The target is a 2TM domain-containing protein from a Saprospiraceae bacterium, and the sequence shown may be one domain of it. The site is a largely hydrophobic surface on its helices, with polar and charged residues alongside.

Target sequence: MNDSDKRFKERWDSIRNGGRIRYALVHGAGFGFAVFVIINLWYLNDKSFSEVYLNQRAFEQMLTMVFAGILGYGTIKWWMNEKIYRKIENNENKKP

Starting minibinder, 93 residues: NATVLINIVIVVLALLKFMLIDVYDRISSPPPRKKFKKLFSDVAKELIELLKEVQEREEEEDGEETKEEKLEELAIKLFEKVMELLLEIMKNI

Predicted starting complex, target first:
């Protein structure tokens, strides 16, 4: 087993002990917020911080992206992480 | 509306790209990393341009209903491309 697989198993074991819903709310919301911040960085070349981030349109975009992050992490990413975890275990079991 | 849909698709695409960090070496028949990177970049550019077009239209006093529906259709097509990419990744783990 390589170091990448070992780190993934250790990381995922720690996270999933906290539960699926906590994972979605904490990591998913954080991801969605990060995407919101990054996608708007390009507008700062032509506009001030308040024009880009401190208005109703930005607020609605932030809520949309945070919500999408929560749902994505609670569904797609959770399922993906479990599938990866099982693949690593299967590879370990196949070694003579 | 188109704006909401575009923002959702952007997050899902970013999620897929982030997931590839953990997945790529574990995919049974992965495409070359250059090809994945280009595919994600091309879709991301289309989404960002579509978002800018929608935001510029919202700054106008009067937007047409037909134009909003056209932008929604484009966003849905991009979402379908992103979901096809997701299914391809999941199929090959």
């Amino acid at each position: 087993m390589n170091d990448s697989d070992k780190r993934f198993k250790e990381r995922w074991d720690s996270i999933r002990n906290g539960g699926r819903i906590r994972y979605a709310l904490v990591h998913g919301a954080g991801f969605g917020f990060a995407v919101f911040v990054i996608i708007n960085l390009w507008y700062l070349n032509d506009k001030s911080f308040s024009e880009v981030y401190l208005n109703q349109r930005a607020f609605e975009q932030m809520l949309t992206m945070v919500f999408a992050g929560i749902l994505g992490y609670g569904t797609i990413k959770w399922w993906m992480n479990e599938k990866i975890y099982r693949k690593i275990e299967n590879n370990e079991n196949k070694k003579p | 509306n188109a704006t909401v849909l575009i923002n959702i698709v952007i997050v899902v695409l970013a999620l897929l790209k982030f997931m590839l960090i953990d997945v790529y070496d574990r995919i049974s028949s992965p495409p070359p990393r250059k090809k994945f990177k280009k595919l994600f970049s091309d879709v991301a550019k289309e989404l960002i341009e579509l978002l800018k077009e929608v935001q510029e239209r919202e700054e106008e006093e009067d937007g047409e209903e037909t134009k909003e529906e056209k932008l929604e259709e484009l966003a849905i097509k991009l979402f379908e491309k992103v979901m096809e990419l997701l299914l391809e990744i999941m199929k090959n783990i």

All structures and binding changes here are computed rather than measured, and reflect how a structure prediction model rates each variant's interface.

The starting binder meets the target mainly through helix 1, from N7 to R26. Its L86 and M90 in helix 3, along with the terminal I93, form a second patch. Each round applies mutations to the best binder so far, the incumbent.

Round 1 tries N7Q and M19L in helix 1, and predicted binding falls sharply. In the incumbent, N7 hydrogen-bonds to target Q61, while M19 rests against target I76, K77 and M80. The model cannot place the variant reliably, so its contacts offer no explanation.

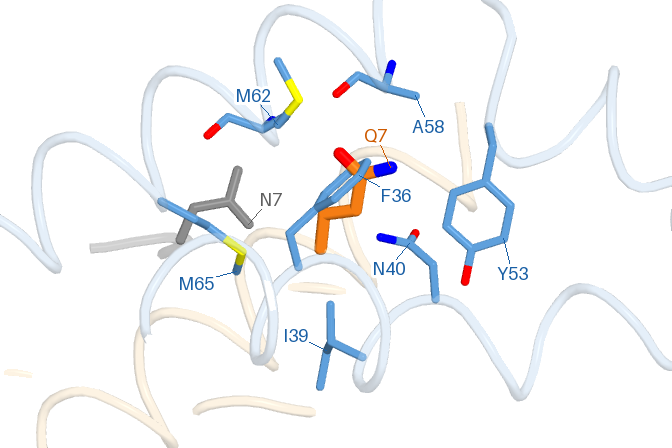
N7Q overlaid on the earlier pose near target I39, M62 and M65, with the old side chain gray, the new one orange and target residues blue. Each close-up shows one of several predicted models, with close polar atoms joined by dashes; the text follows the consensus of the predictions, so the two can differ.

With I10V and V11Y, round 2 ranks far worse. The shortened residue 10 loses target M65. The tyrosine keeps valine's partners and adds a hydrogen bond to the backbone of target G69, but binder L15 loses target I76. A new hydrogen bond may be poor compensation for disturbed packing.

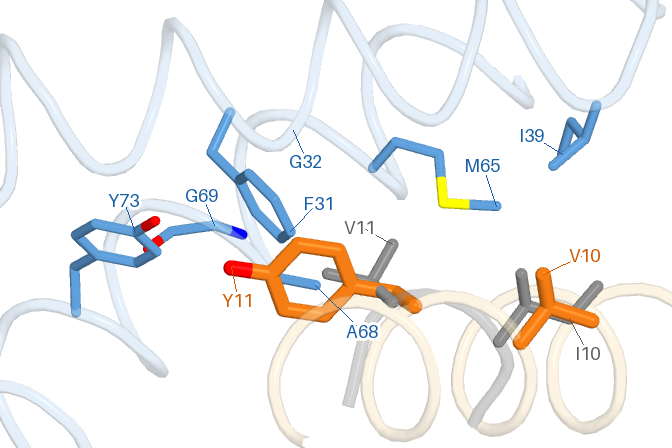
V11Y and I10V with target F31, I39, M65 and G69.

Round 3 pairs V11I with I48V, and computed binding drops steeply. Isoleucine 11 retains target F31, M65 and A68 and adds V35, while position 48 in helix 2 has no stable target contact either way. The contacts do not explain the drop.

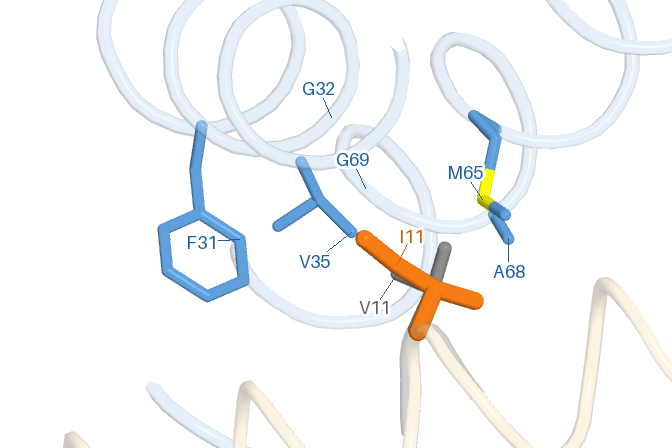
V11I among target F31, V35, M65 and A68.

V4S and M19L, in round 4, leave the design much less likely to bind, by the model. Binder V4 only grazes target T64, and the variant has no dependable pose. Both M19L variants fare badly, hinting that flexible methionine fits better than branched leucine, though the mutation is never tested alone.

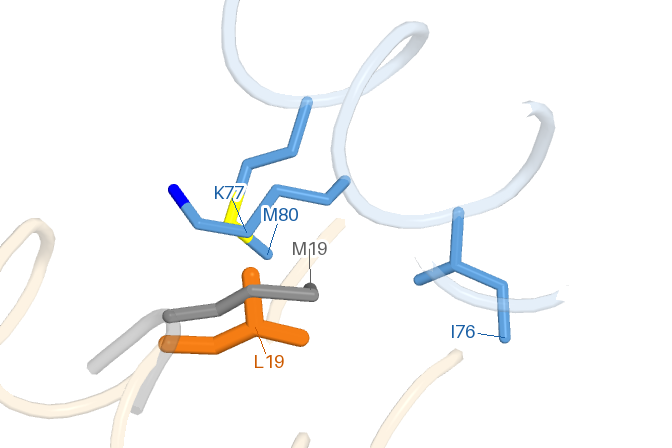
M19L beside target I76, K77 and M80.

Round 5 brings L15Y and the loop mutation I27R, and predicted binding is greatly reduced. Binder L15 nestles among target F31, G72, Y73, I76 and K77, whereas I27 just brushes target K87. Tyrosine may be too large or polar for that hollow, but no reliable pose emerges to check this.

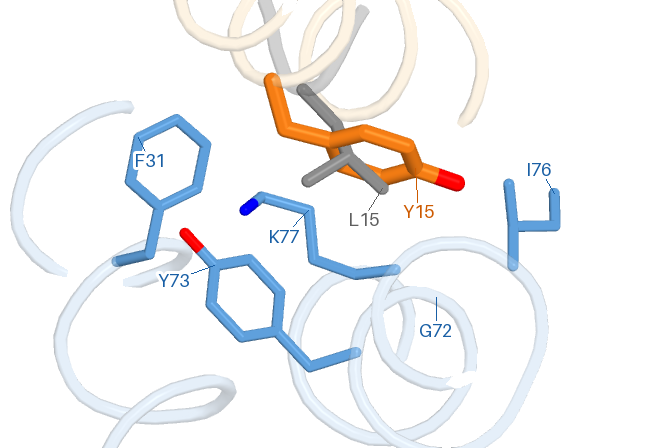
L15Y among target F31, G72, Y73, I76 and K77.

In round 6, M19Y with D22W ranks far worse. Bulky rings replace both the methionine lying on target I76, K77 and M80 and the aspartate that forms a salt bridge with target R11. Crowding or the lost charge could be why the model finds no convincing placement.

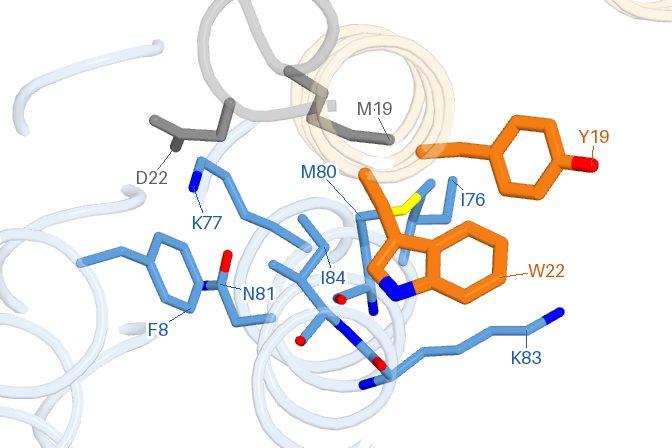
D22W and M19Y overlaid on the earlier pose near target F8, K77 and M80.

Round 7 tests V4Y and F18L, and predicted binding is essentially unchanged. The tyrosine settles against target T64, and leucine 18 keeps target F31 and K77, although binder M19 loses its contact with that lysine. Position 18 may not need a ring. The starting design remains the incumbent.

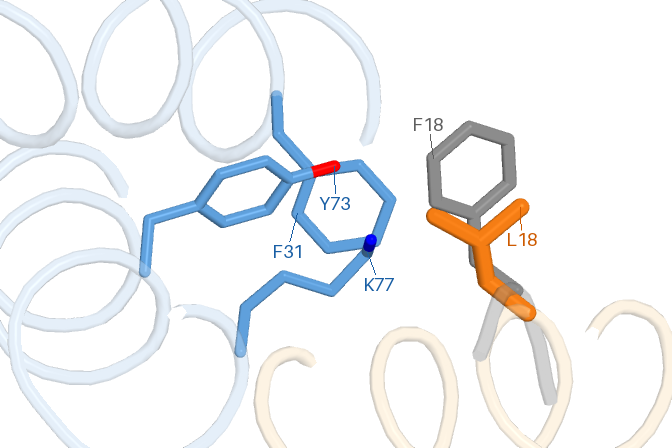
F18L with target F31, Y73 and K77.

Round 8 combines D22E and L87F, and computed binding goes up. The longer glutamate gives up target F8 and R11 for a salt bridge with target K77. In helix 3, phenylalanine 87 reaches target W79, where leucine had no lasting contact. Charge pairing, aromatic packing or both could account for the gain. This variant becomes the incumbent.

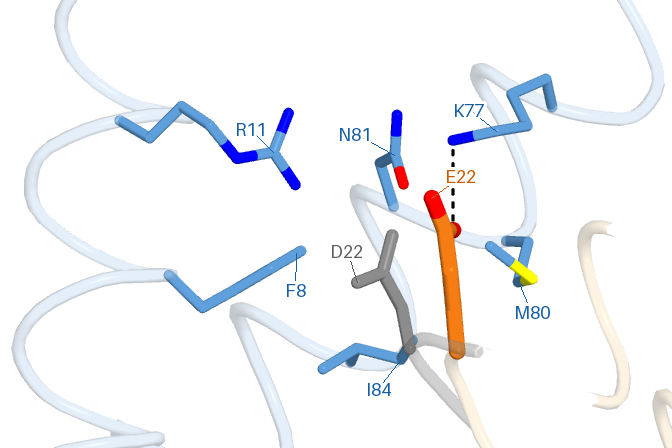
D22E with target F8, R11 and K77.

E22Q and R26F follow in round 9, and the variant ranks far below the incumbent. Glutamine cannot form the salt bridge to target K77, and phenylalanine replaces an arginine that now only skims target S4, D5 and F8. Losing these charges may matter, but the pose is too uncertain to tell.

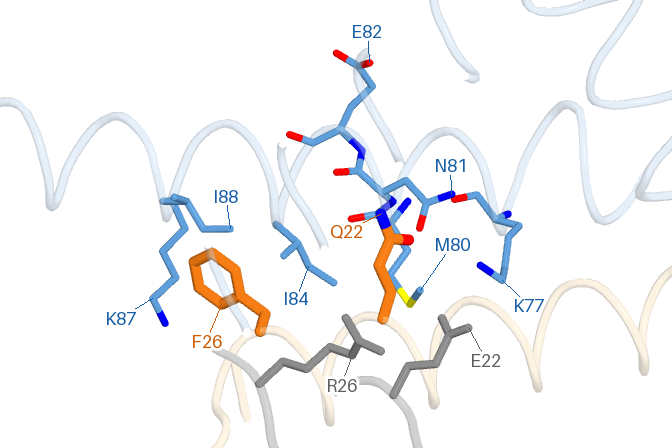
R26F and E22Q overlaid on the earlier pose near target K77, I84 and K87.

Round 10 introduces N7Q and V11A, which sharply reduce predicted binding. Glutamine 7 still touches target Q61 but lacks the hydrogen bond, and alanine 11 hardly reaches target F31, V35 and M65. Binder I10, L15 and F18 each lose a contact too. New polar contacts from binder E22 and R26 apparently cannot offset the looser fit.

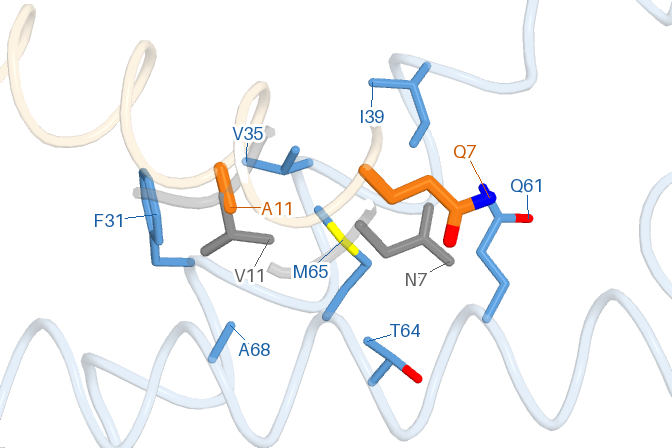
N7Q and V11A with target F31, Q61, M65 and A68.

Under V11A and M19A, in round 11, the model finds binding far less likely and settles on no clear pose. Alanine's lone methyl group probably leaves gaps where valine covers target F31, M65 and A68 and methionine covers target I76 and M80.

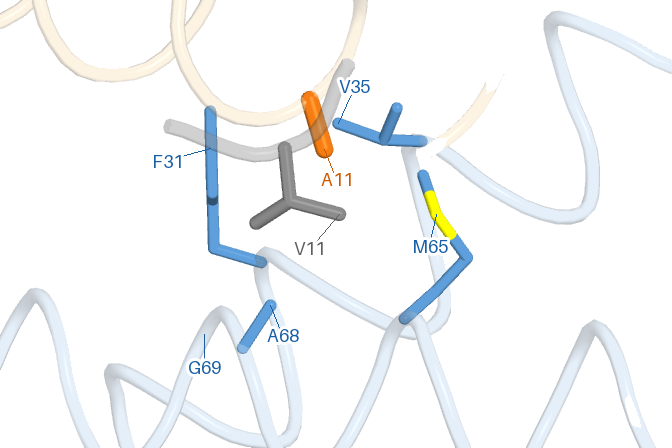
V11A facing target F31, M65 and A68.

Round 12, with E22Q and M90D, ranks worse. The salt bridge to target K77 becomes a hydrogen bond. Aspartate 90 forms its own salt bridge with target K83 but loses target M80, and binder L86 parts from target I76. The new charge pair seems not to repay these losses.

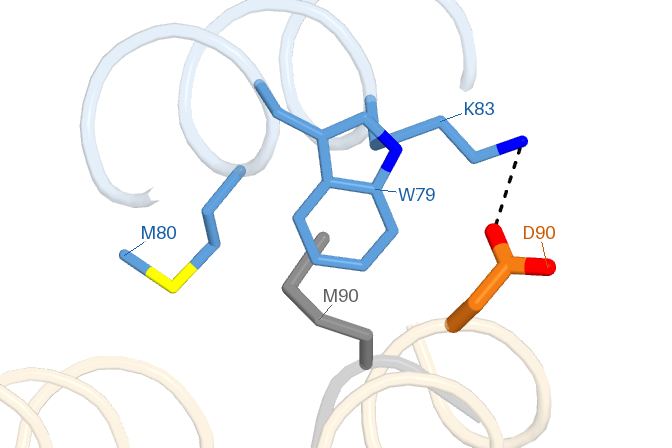
M90D with target W79, M80 and K83.

A14V and M90Y make up round 13, and computed binding goes down. Valine 14 adds target V35, and some contacts appear elsewhere, but tyrosine 90 loses target W79 and binder F18 loses target K77. Which surfaces are covered may matter more than adding contacts.

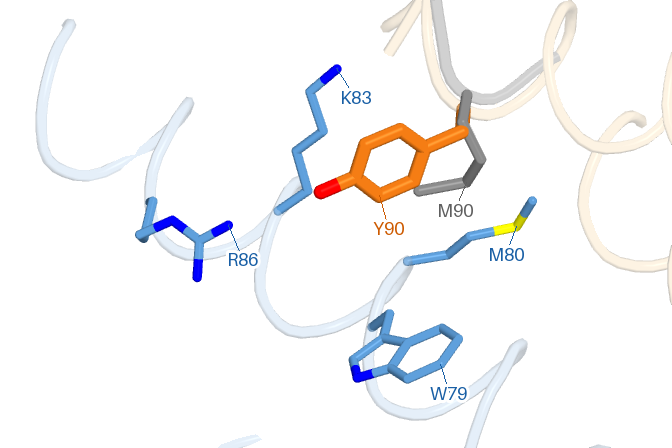
M90Y with target W79, M80, K83 and R86.

In round 14, A14W and L15S greatly lower predicted binding. Tryptophan extends to target V35 and I38, but serine keeps only target F31 from leucine's hollow. A small polar side chain probably leaves that space unfilled, although the neighboring tryptophan's bulk could also contribute.

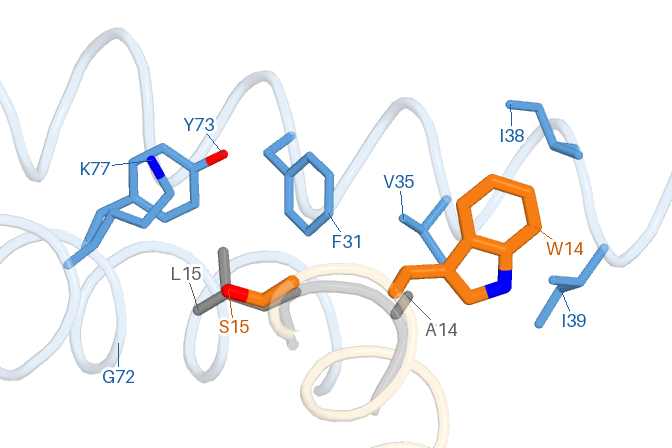
L15S and A14W with target F31, V35, I38 and Y73.

Round 15 takes R26I with M90F and ranks far worse. Position 26 loses its charge, and a rigid ring replaces the methionine fitted against target W79, M80 and K83. Without a trustworthy pose, the cause stays open.

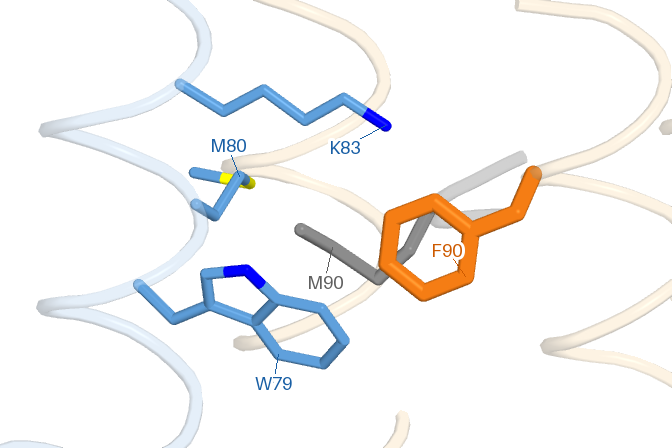
M90F overlaid on the earlier pose beside target W79, M80 and K83.

N7F and L86W, in round 16, send computed binding far down. Phenylalanine cannot supply asparagine's hydrogen bond to target Q61, and tryptophan may be too large for leucine's place against target I76. Both are inferences, since the model cannot position this variant with confidence.

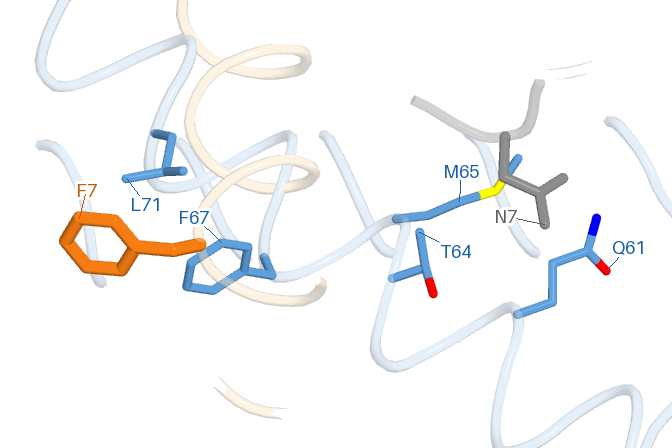
N7F overlaid on the earlier pose near target Q61, T64 and M65.

Round 17 tries I6L and I8M in helix 1, and predicted binding improves. Isoleucine 8 only grazes target T64 and A68, whereas the longer methionine lies against both and reaches target F67. Binder L86 also gains target W79. Position 6 has no stable contact before or after, so I8M is the likelier contributor, though it is not isolated. Both mutations pass into the new incumbent.

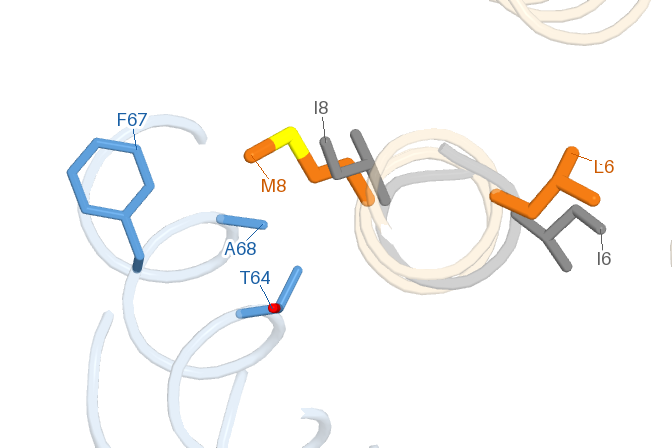
I8M and I6L with target T64, F67 and A68.

With T3Y and M90L, the round 18 variant is much less likely to bind, by the model. The tyrosine scarcely meets target R57 and Q61. Leucine 90 keeps target M80 and the backbone hydrogen bond to target K83, but binder positions 86, 87 and 90 all lose target W79. Uncovering that ring plausibly outweighs the hydrogen bonds gained by binder R26 and S28.

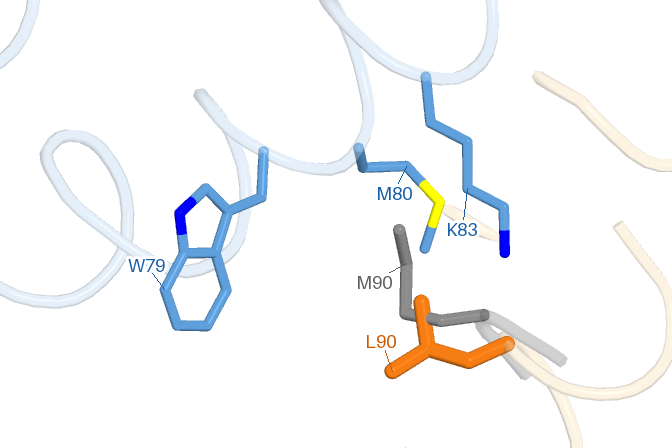
M90L with target W79, M80 and K83.

Round 19 pairs V4M with E58L and ranks far worse. Residue 4 still only brushes target T64, and residue 58 in helix 2 stays off the interface. Binder N7 loses target T64 and binder L86 loses target W79, but the contacts at the mutated positions do not explain so large a fall.

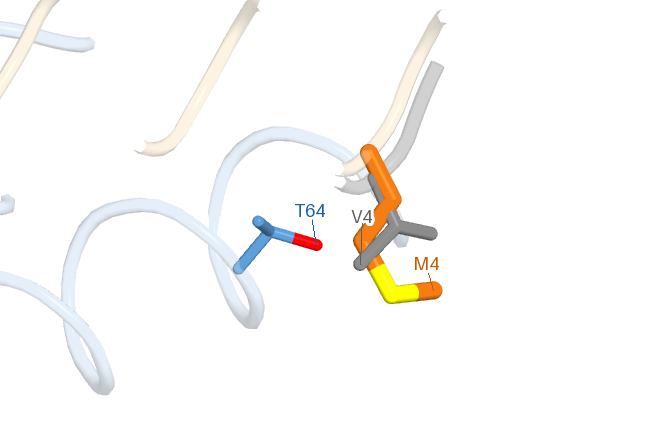
V4M beside target T64.

The best design overall is the round 17 incumbent, which carries I6L, I8M, D22E and L87F and ranks better than the start, with a confidently predicted interface.

Final sequence: NATVLLNMVIVVLALLKFMLIEVYDRISSPPPRKKFKKLFSDVAKELIELLKEVQEREEEEDGEETKEEKLEELAIKLFEKVMELLFEIMKNI

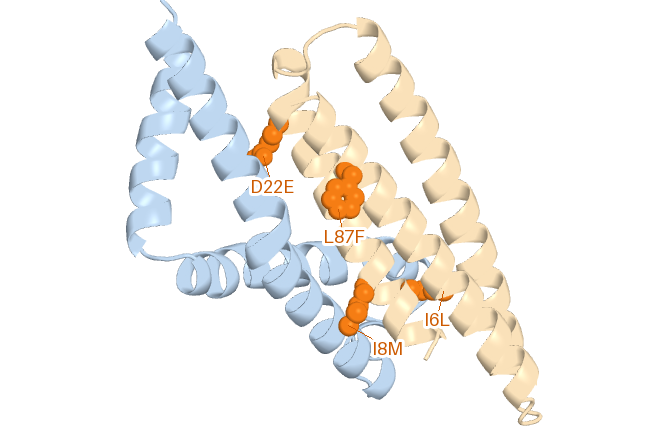
The final complex, with the target pale blue, the binder pale orange and the side chains changed from the start as orange spheres.

Against this target, the predictions favor a closely fitted hydrophobic face on binder helix 1: methionine at 8 against target F67, valine at 11 against target F31 and M65, leucine at 15 in the hollow by target G72, and methionine at 19 over target I76 and M80. Binder position 18 appears to accept phenylalanine or leucine. On helix 3, they favor leucine at 86, phenylalanine at 87 and methionine at 90, gathered around target W79. The preferred polar partners are asparagine at 7 for target Q61, glutamate at 22 for target K77 and arginine at 26 near target D5.

Because the mutations come in pairs, the warnings for single positions are tentative. The predictions argue against resizing binder position 11, enlarging 14, putting serine or tyrosine at 15, replacing asparagine 7 or methionines 19 and 90, and removing the charge at 22 or 26. They favor keeping that core intact while side chains at its edge reach for nearby aromatic surface.